Researcher: A tryptophan sits just past a cluster of histidines on our target, the NGG1p interacting factor NIF3 from Gammaproteobacteria. The binder is a nanobody, and both chains are numbered sequentially.

Target: MRLAPVYRVTVFVPPAHVDALLASIAAVDDLAMGGYSEAMWISPGVTEQFRPGIDAHPTLGTRGELSRADSVRIEFALPRDPARLERLLRDGIHAHHPWEVPAVFVDESMFPLPDAAP

Starting nanobody: EVQLVESGGGLVQPGGSLRLSCTTSTSTVIFNTMGWYRQAPGKQRELVASINKNGVTVYADSMKGRFTISRDNARNTVFLEMNNLTTEDTAVYYCNAYNKRGRYSAYDYWGQGTQVTVSS

Predicted structure:
Amino acid sequence: MRLAPVYRVTVFVPPAHVDALLASIAAVDDLAMGGYSEAMWISPGVTEQFRPGIDAHPTLGTRGELSRADSVRIEFALPRDPARLERLLRDGIHAHHPWEVPAVFVDESMFPLPDAAP
Amino acid sequence: EVQLVESGGGLVQPGGSLRLSCTTSTSTVIFNTMGWYRQAPGKQRELVASINKNGVTVYADSMKGRFTISRDNARNTVFLEMNNLTTEDTAVYYCNAYNKRGRYSAYDYWGQGTQVTVSS
């Protein structure tokens, strides 16, 4: 058993745009690890909460009021390669995410893999 | 007010082809992304294809090789070329277009849909 260093990426997206985002991520990087590719965790049923500020131009919610909206959490991992991560964030996520500033988080983590089999 | 109008749907035999187009009521806005979705009776709406303003495309796996999305930015028009159609492609096809704006905000527009029926 070995621990592979990875980036763990989390992104939140409105439900209507999930399919386009998943396809965009997969088009940029196959996320190959442990004999599988395109492994992603898709968690529906998320509620995002926010309050648009006085200077916001909301299309969702009203200035000064607490708003809630449905969302989907998408998670995946990739080896710790900064160039691959940058391409995924730019071309995979931002390019086909409906928001200019999407909620995206990147964590450094470890992924256990079996040793190579004989 | 921006309106999206789909055209090109209809009845076609299996193995046939159709070309869908979607026009907008405005020529002054270039959308960040335009796309096609479809919904068959009793099923959830699903992505067919999407294209951004720079011409980068994504396709659902089942559409690769049979369907081609393209856009004309000057006319704010998106097209879907559909080839080798089967009865499984029968659905209402919806045009989508959006522009991003800040956080939690996008101008997101959907057409009323055009029916595609694949039947012998």

Modeller: Every structure and outcome here comes from computation, with no assay behind it. Each step is compared with the baseline, the best design so far, and only improvements carry forward.

Researcher: What do K100I, G102A and Y104S do together in the nanobody's CDR3?

Modeller: The variant is predicted to bind worse. K100 hydrogen-bonds to target H94 and H97, G102 pairs with the backbone of target E100 and V101, and Y104 lies against target E48, F50 and W99. The variant has no reliable pose, and no single substitution can be blamed.

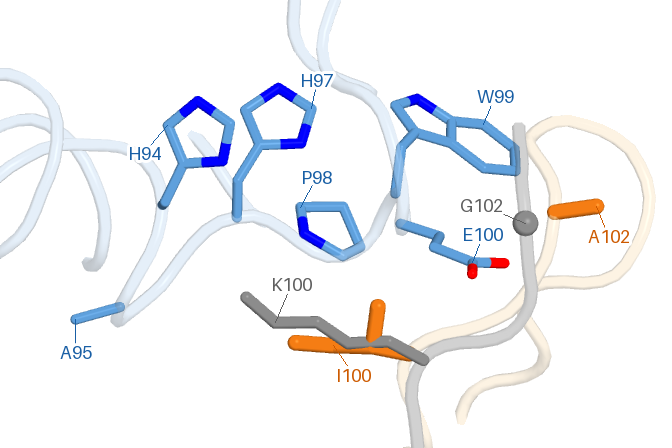
K100I and G102A near target H94, H97 and E100, with old side chains gray, new ones orange and target residues blue. Each close-up shows one of several predicted models, with close polar atoms joined by dashes; the text goes by what most predictions agree on, which may be fewer bonds.

Researcher: And Y104F alone?

Modeller: Predicted affinity is about the same. Phenylalanine keeps the ring but lacks the hydroxyl that bonds to target E48. That bond may be dispensable, though the new pose is uncertain.

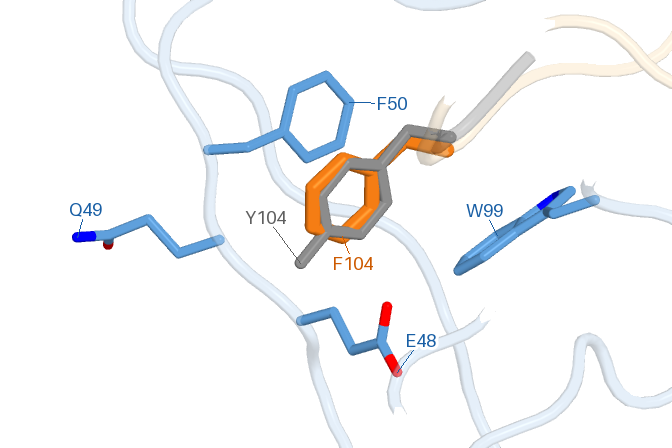
Y104F beside target E48, F50 and W99.

Researcher: What about V56I in CDR2?

Modeller: The modelled interface is essentially unchanged. Valine only grazes target H96, so an extra carbon may matter little. Isoleucine's contacts are unresolved.

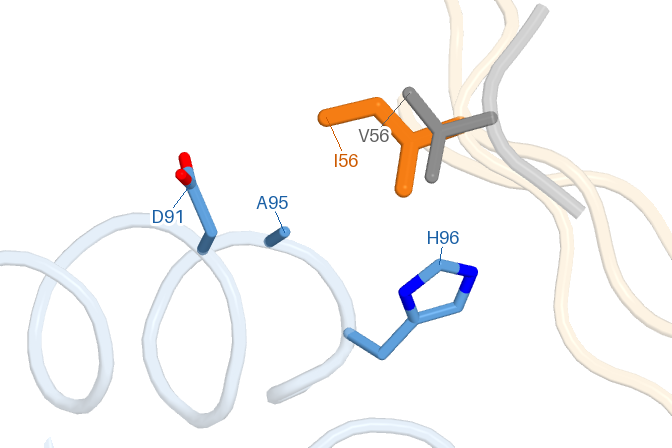
V56I near target A95 and H96.

Researcher: Y107F, in CDR3?

Modeller: It makes little predicted difference. The tyrosine rests on target T59 without a hydrogen bond, so its hydroxyl seems unneeded, although the variant cannot be placed with confidence.

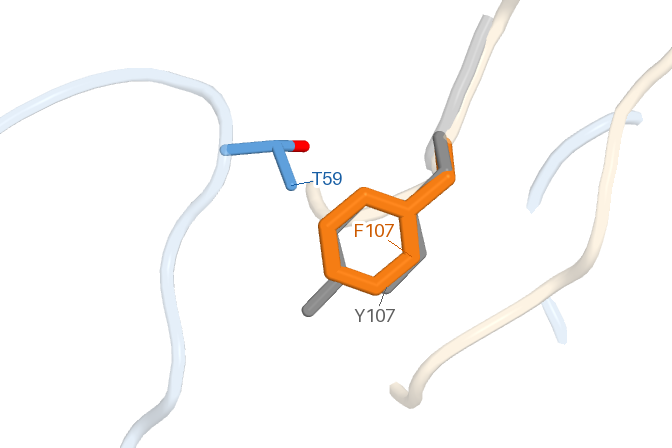
Y107F beside target T59.

Researcher: Suppose we combine K100Y, R101V and Y104F.

Modeller: The modelled interface deteriorates, and no trustworthy pose emerges. Y104F was neutral alone, which points toward replacing the hydrogen-bonding K100, or R101 with its contact to target H57, or both.

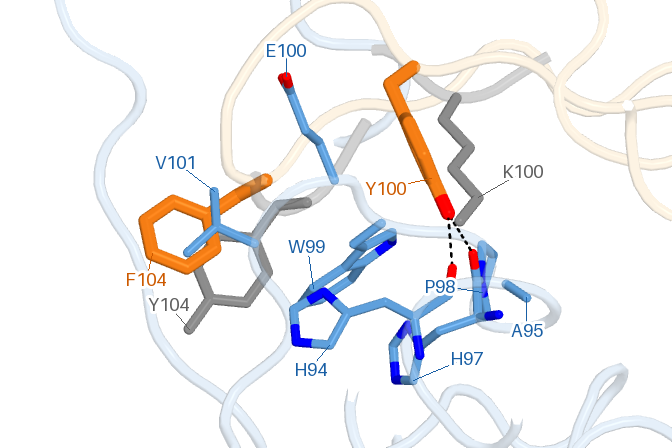
K100Y and Y104F near target H94, H97 and W99.

Researcher: How does Y98V in CDR3 fare?

Modeller: It is predicted to bind better and enters the baseline. Tyrosine touched target H17 and P98, while valine keeps only P98. Nanobody T33 gains contact with target H96, and nanobody A106 leaves the proline. A compact hydrophobic side chain may let the loops settle more comfortably.

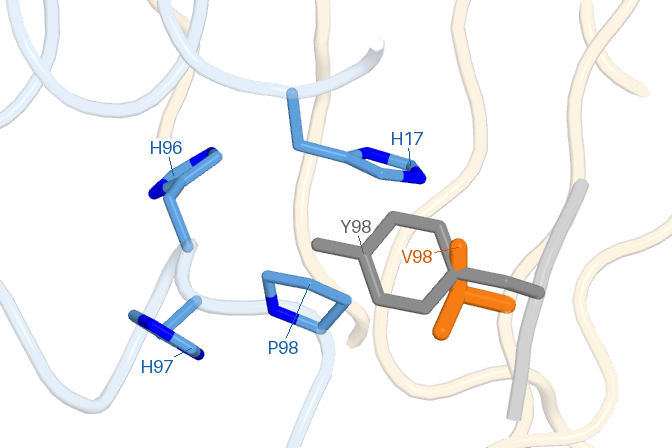
Y98V near target H17 and P98.

Researcher: What happens with K100H?

Modeller: Predicted affinity falls. Lysine lies along target P98, W99 and E100 and bonds to the backbone of H94 and H97. Histidine is shorter and stiffer and may not reach those carbonyls, but its pose is too uncertain to tell.

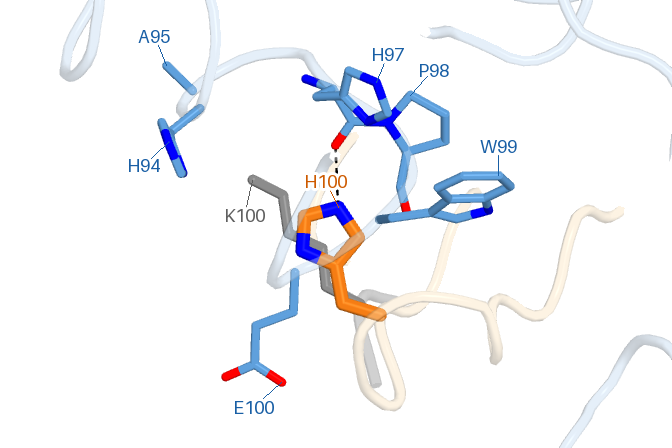
K100H near target H94, H97 and W99.

Researcher: And N52T in CDR2?

Modeller: The modelled interface improves, so threonine carries forward. Asparagine only brushed target A95 and H96, whereas threonine sits against H96, plausibly helped by its methyl group. In CDR3, R101 gains a backbone bond to target E100, and A106 regains target P98.

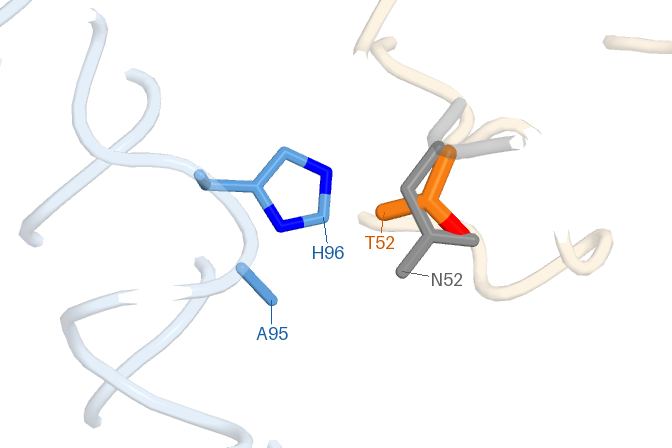
N52T beside target A95 and H96.

Researcher: What does K100F do?

Modeller: It is predicted to destabilize the complex greatly. The ring contacts target P98, W99 and E100 but cannot bond to the H94 and H97 backbone. Nanobody R101 and G102 also lose their backbone bonds to target E100, and Y104 its packing against E48. Hydrophobic contact apparently cannot replace lysine's polar tip.

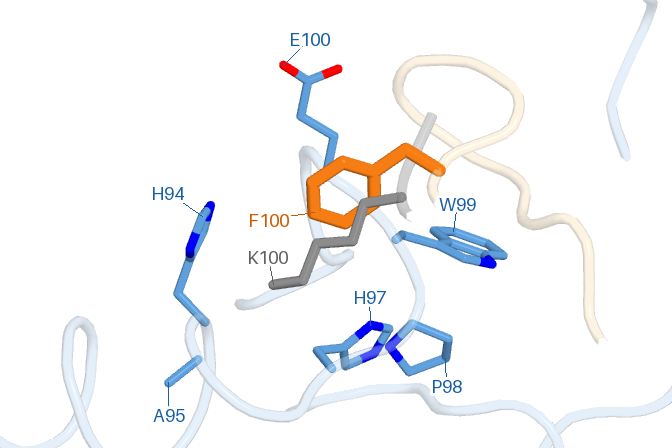
K100F among target H94, H97, P98, W99 and E100.

Researcher: S50K, in CDR2?

Modeller: Predicted affinity falls steeply. The small serine hydrogen-bonds to target H96. Lysine is probably too long for that space, though there is no dependable pose to show it.

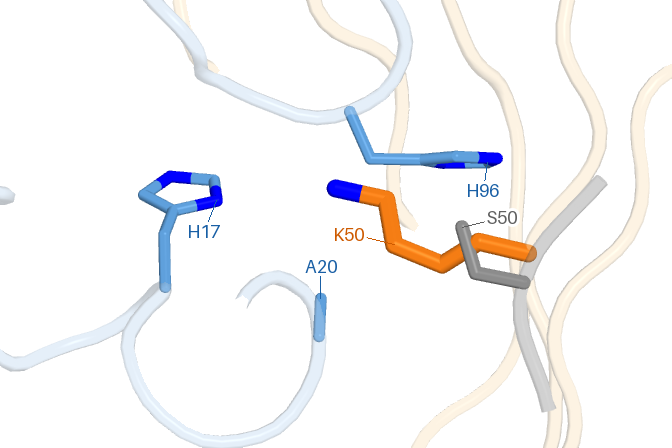
S50K near target H17, A20 and H96.

Researcher: How about T33H in CDR1, with S50T and K100L?

Modeller: That variant is predicted to bind far worse. T33 only skims target A95 and H96, but S50 and K100 both make hydrogen bonds, and leucine's side chain can make none. The new contacts are unknown, and the three effects cannot be separated.

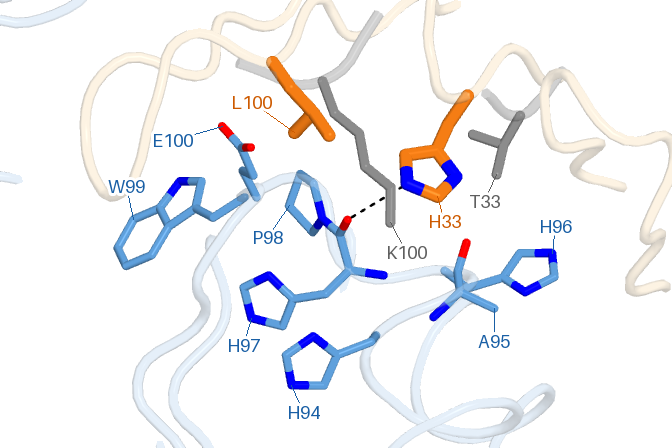
K100L and T33H near target H94, A95, H96 and H97.

Researcher: What of V56G, R101K and Y107D together?

Modeller: They are predicted to stabilize the complex, and all three join the baseline. Position 56 stays marginal to target H96. K101 meets target T59, while arginine's backbone bond to target E100 disappears. D107 keeps only a light touch on T59, and nanobody A106 leaves target P98. These contacts do not explain the gain, and no one substitution earns the credit.

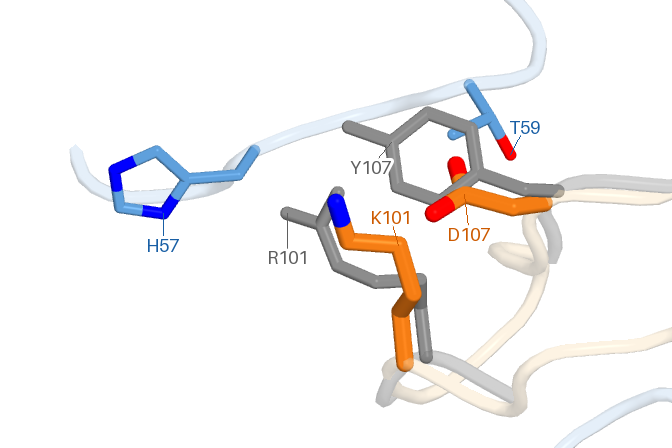
R101K and Y107D near target H57 and T59.

Researcher: T33N on its own?

Modeller: The modelled interface holds about steady, so threonine stays. Asparagine adds a bond to the backbone of target A95. Nanobody G102 gains a backbone bond to target V101, while R103 loses contact with that valine. The changes may offset one another.

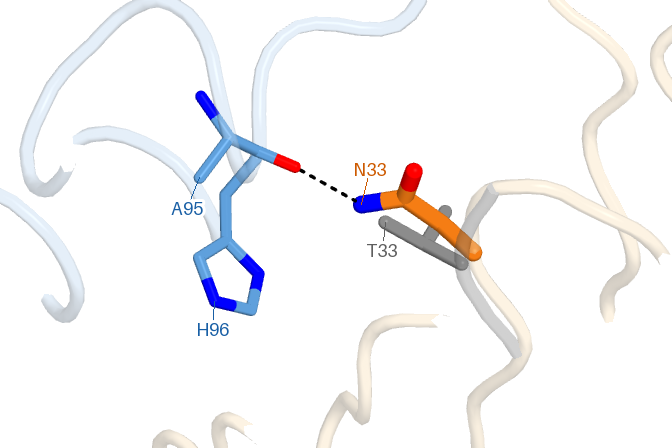
T33N beside target A95 and H96.

Researcher: And D108T in CDR3?

Modeller: The modelled interface deteriorates sharply. Aspartate lies against target H17 and hydrogen-bonds to it, while threonine hardly reaches it. Framework L47 also loses its backbone bond to target D19, and small packing gains elsewhere do not compensate. A carboxylate seems well suited to this histidine.

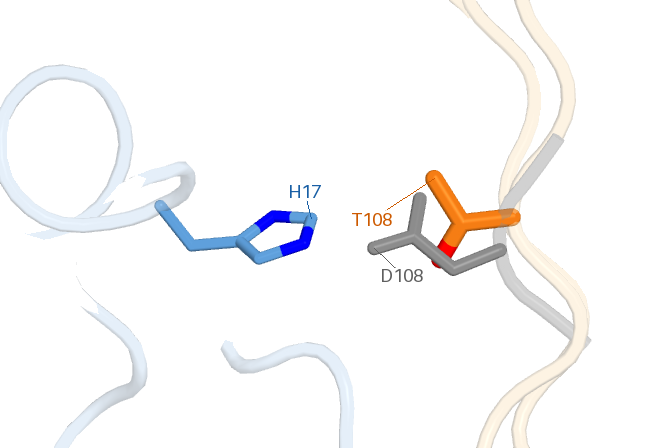
D108T beside target H17.

Researcher: What about T52S and V58I in CDR2, with Y104P?

Modeller: Predicted affinity drops a long way. Serine withdraws from target A95 and H96, while isoleucine adds target A20 to valine's contacts. Proline keeps target F50 and makes a backbone bond to W99, but loses E48 and the packing on W99. Nanobody L47, S50 and G102 each lose a hydrogen bond too. The damage is widespread and cannot be pinned on one substitution.

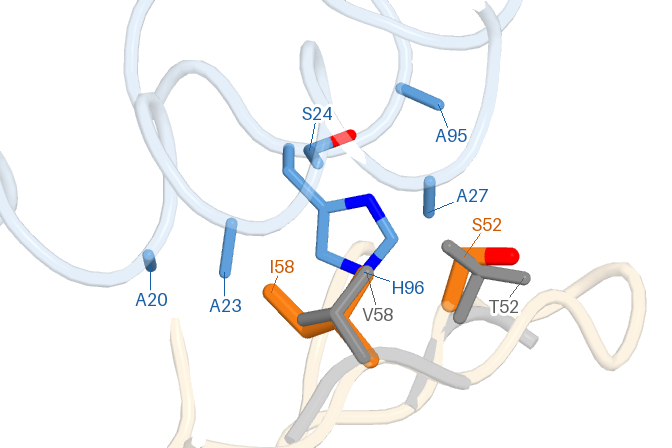
V58I and T52S near target A20, A23, S24, A95 and H96.

Researcher: How does K100N compare?

Modeller: It is predicted to bind much worse. Asparagine keeps the bond to the target H97 backbone and the contacts with P98, W99 and E100, but misses H94. New backbone bonds from nanobody G102 do not rescue it. Polarity alone looks insufficient, so lysine's reach and charge probably matter.

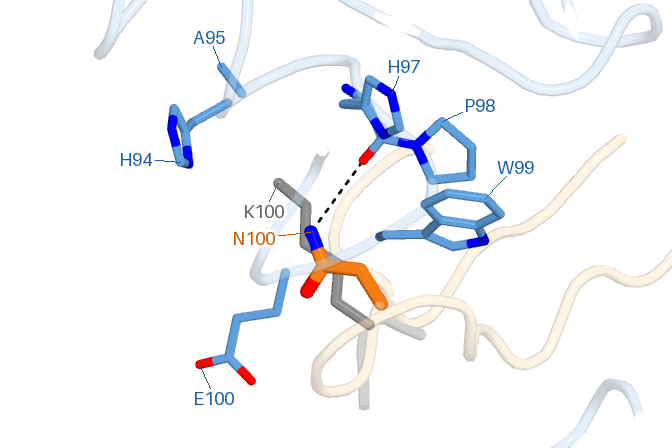
K100N among target H94, H97, W99 and E100.

Researcher: Which design comes out best overall?

Modeller: The one carrying N52T, V56G, Y98V, R101K and Y107D. It is predicted to bind far better than the start, and its interface is modelled with confidence.

Final nanobody: EVQLVESGGGLVQPGGSLRLSCTTSTSTVIFNTMGWYRQAPGKQRELVASITKNGGTVYADSMKGRFTISRDNARNTVFLEMNNLTTEDTAVYYCNAVNKKGRYSADDYWGQGTQVTVSS

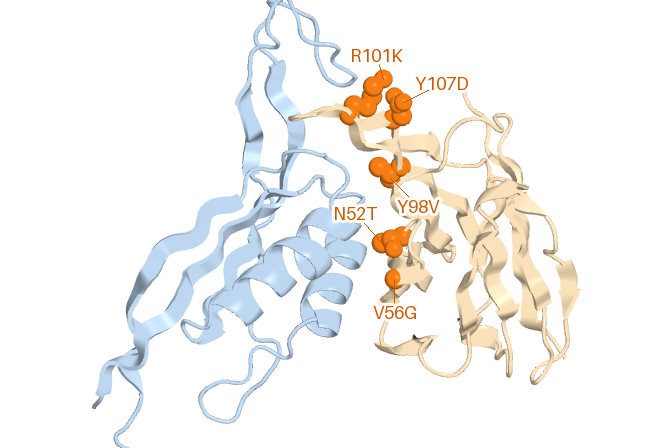
The final complex, with the target pale blue, the nanobody pale orange and side chains that differ from the start as orange spheres.

Researcher: So what does this target want from a binder?

Modeller: The predictions favor lysine at nanobody position 100, spanning the backbone of target H94 and H97, aspartate at 108 for target H17, and a small serine at 50 for target H96. Threonine at 52 against H96 and a compact valine at 98 against target P98 each help.

Around these, nanobody L47 and V58 cover the helix running from target D19 to S24, G102 pairs with the target E100 backbone, and S105 and A106 bond to target T59. An aromatic ring at 104 appears to suit target F50 and W99, with its hydroxyl optional. Positions 33, 56 and 107 look more tolerant.

The predictions argue against replacing K100 with an aromatic or shorter side chain, putting a long residue at 50, or giving up the carboxylate at 108.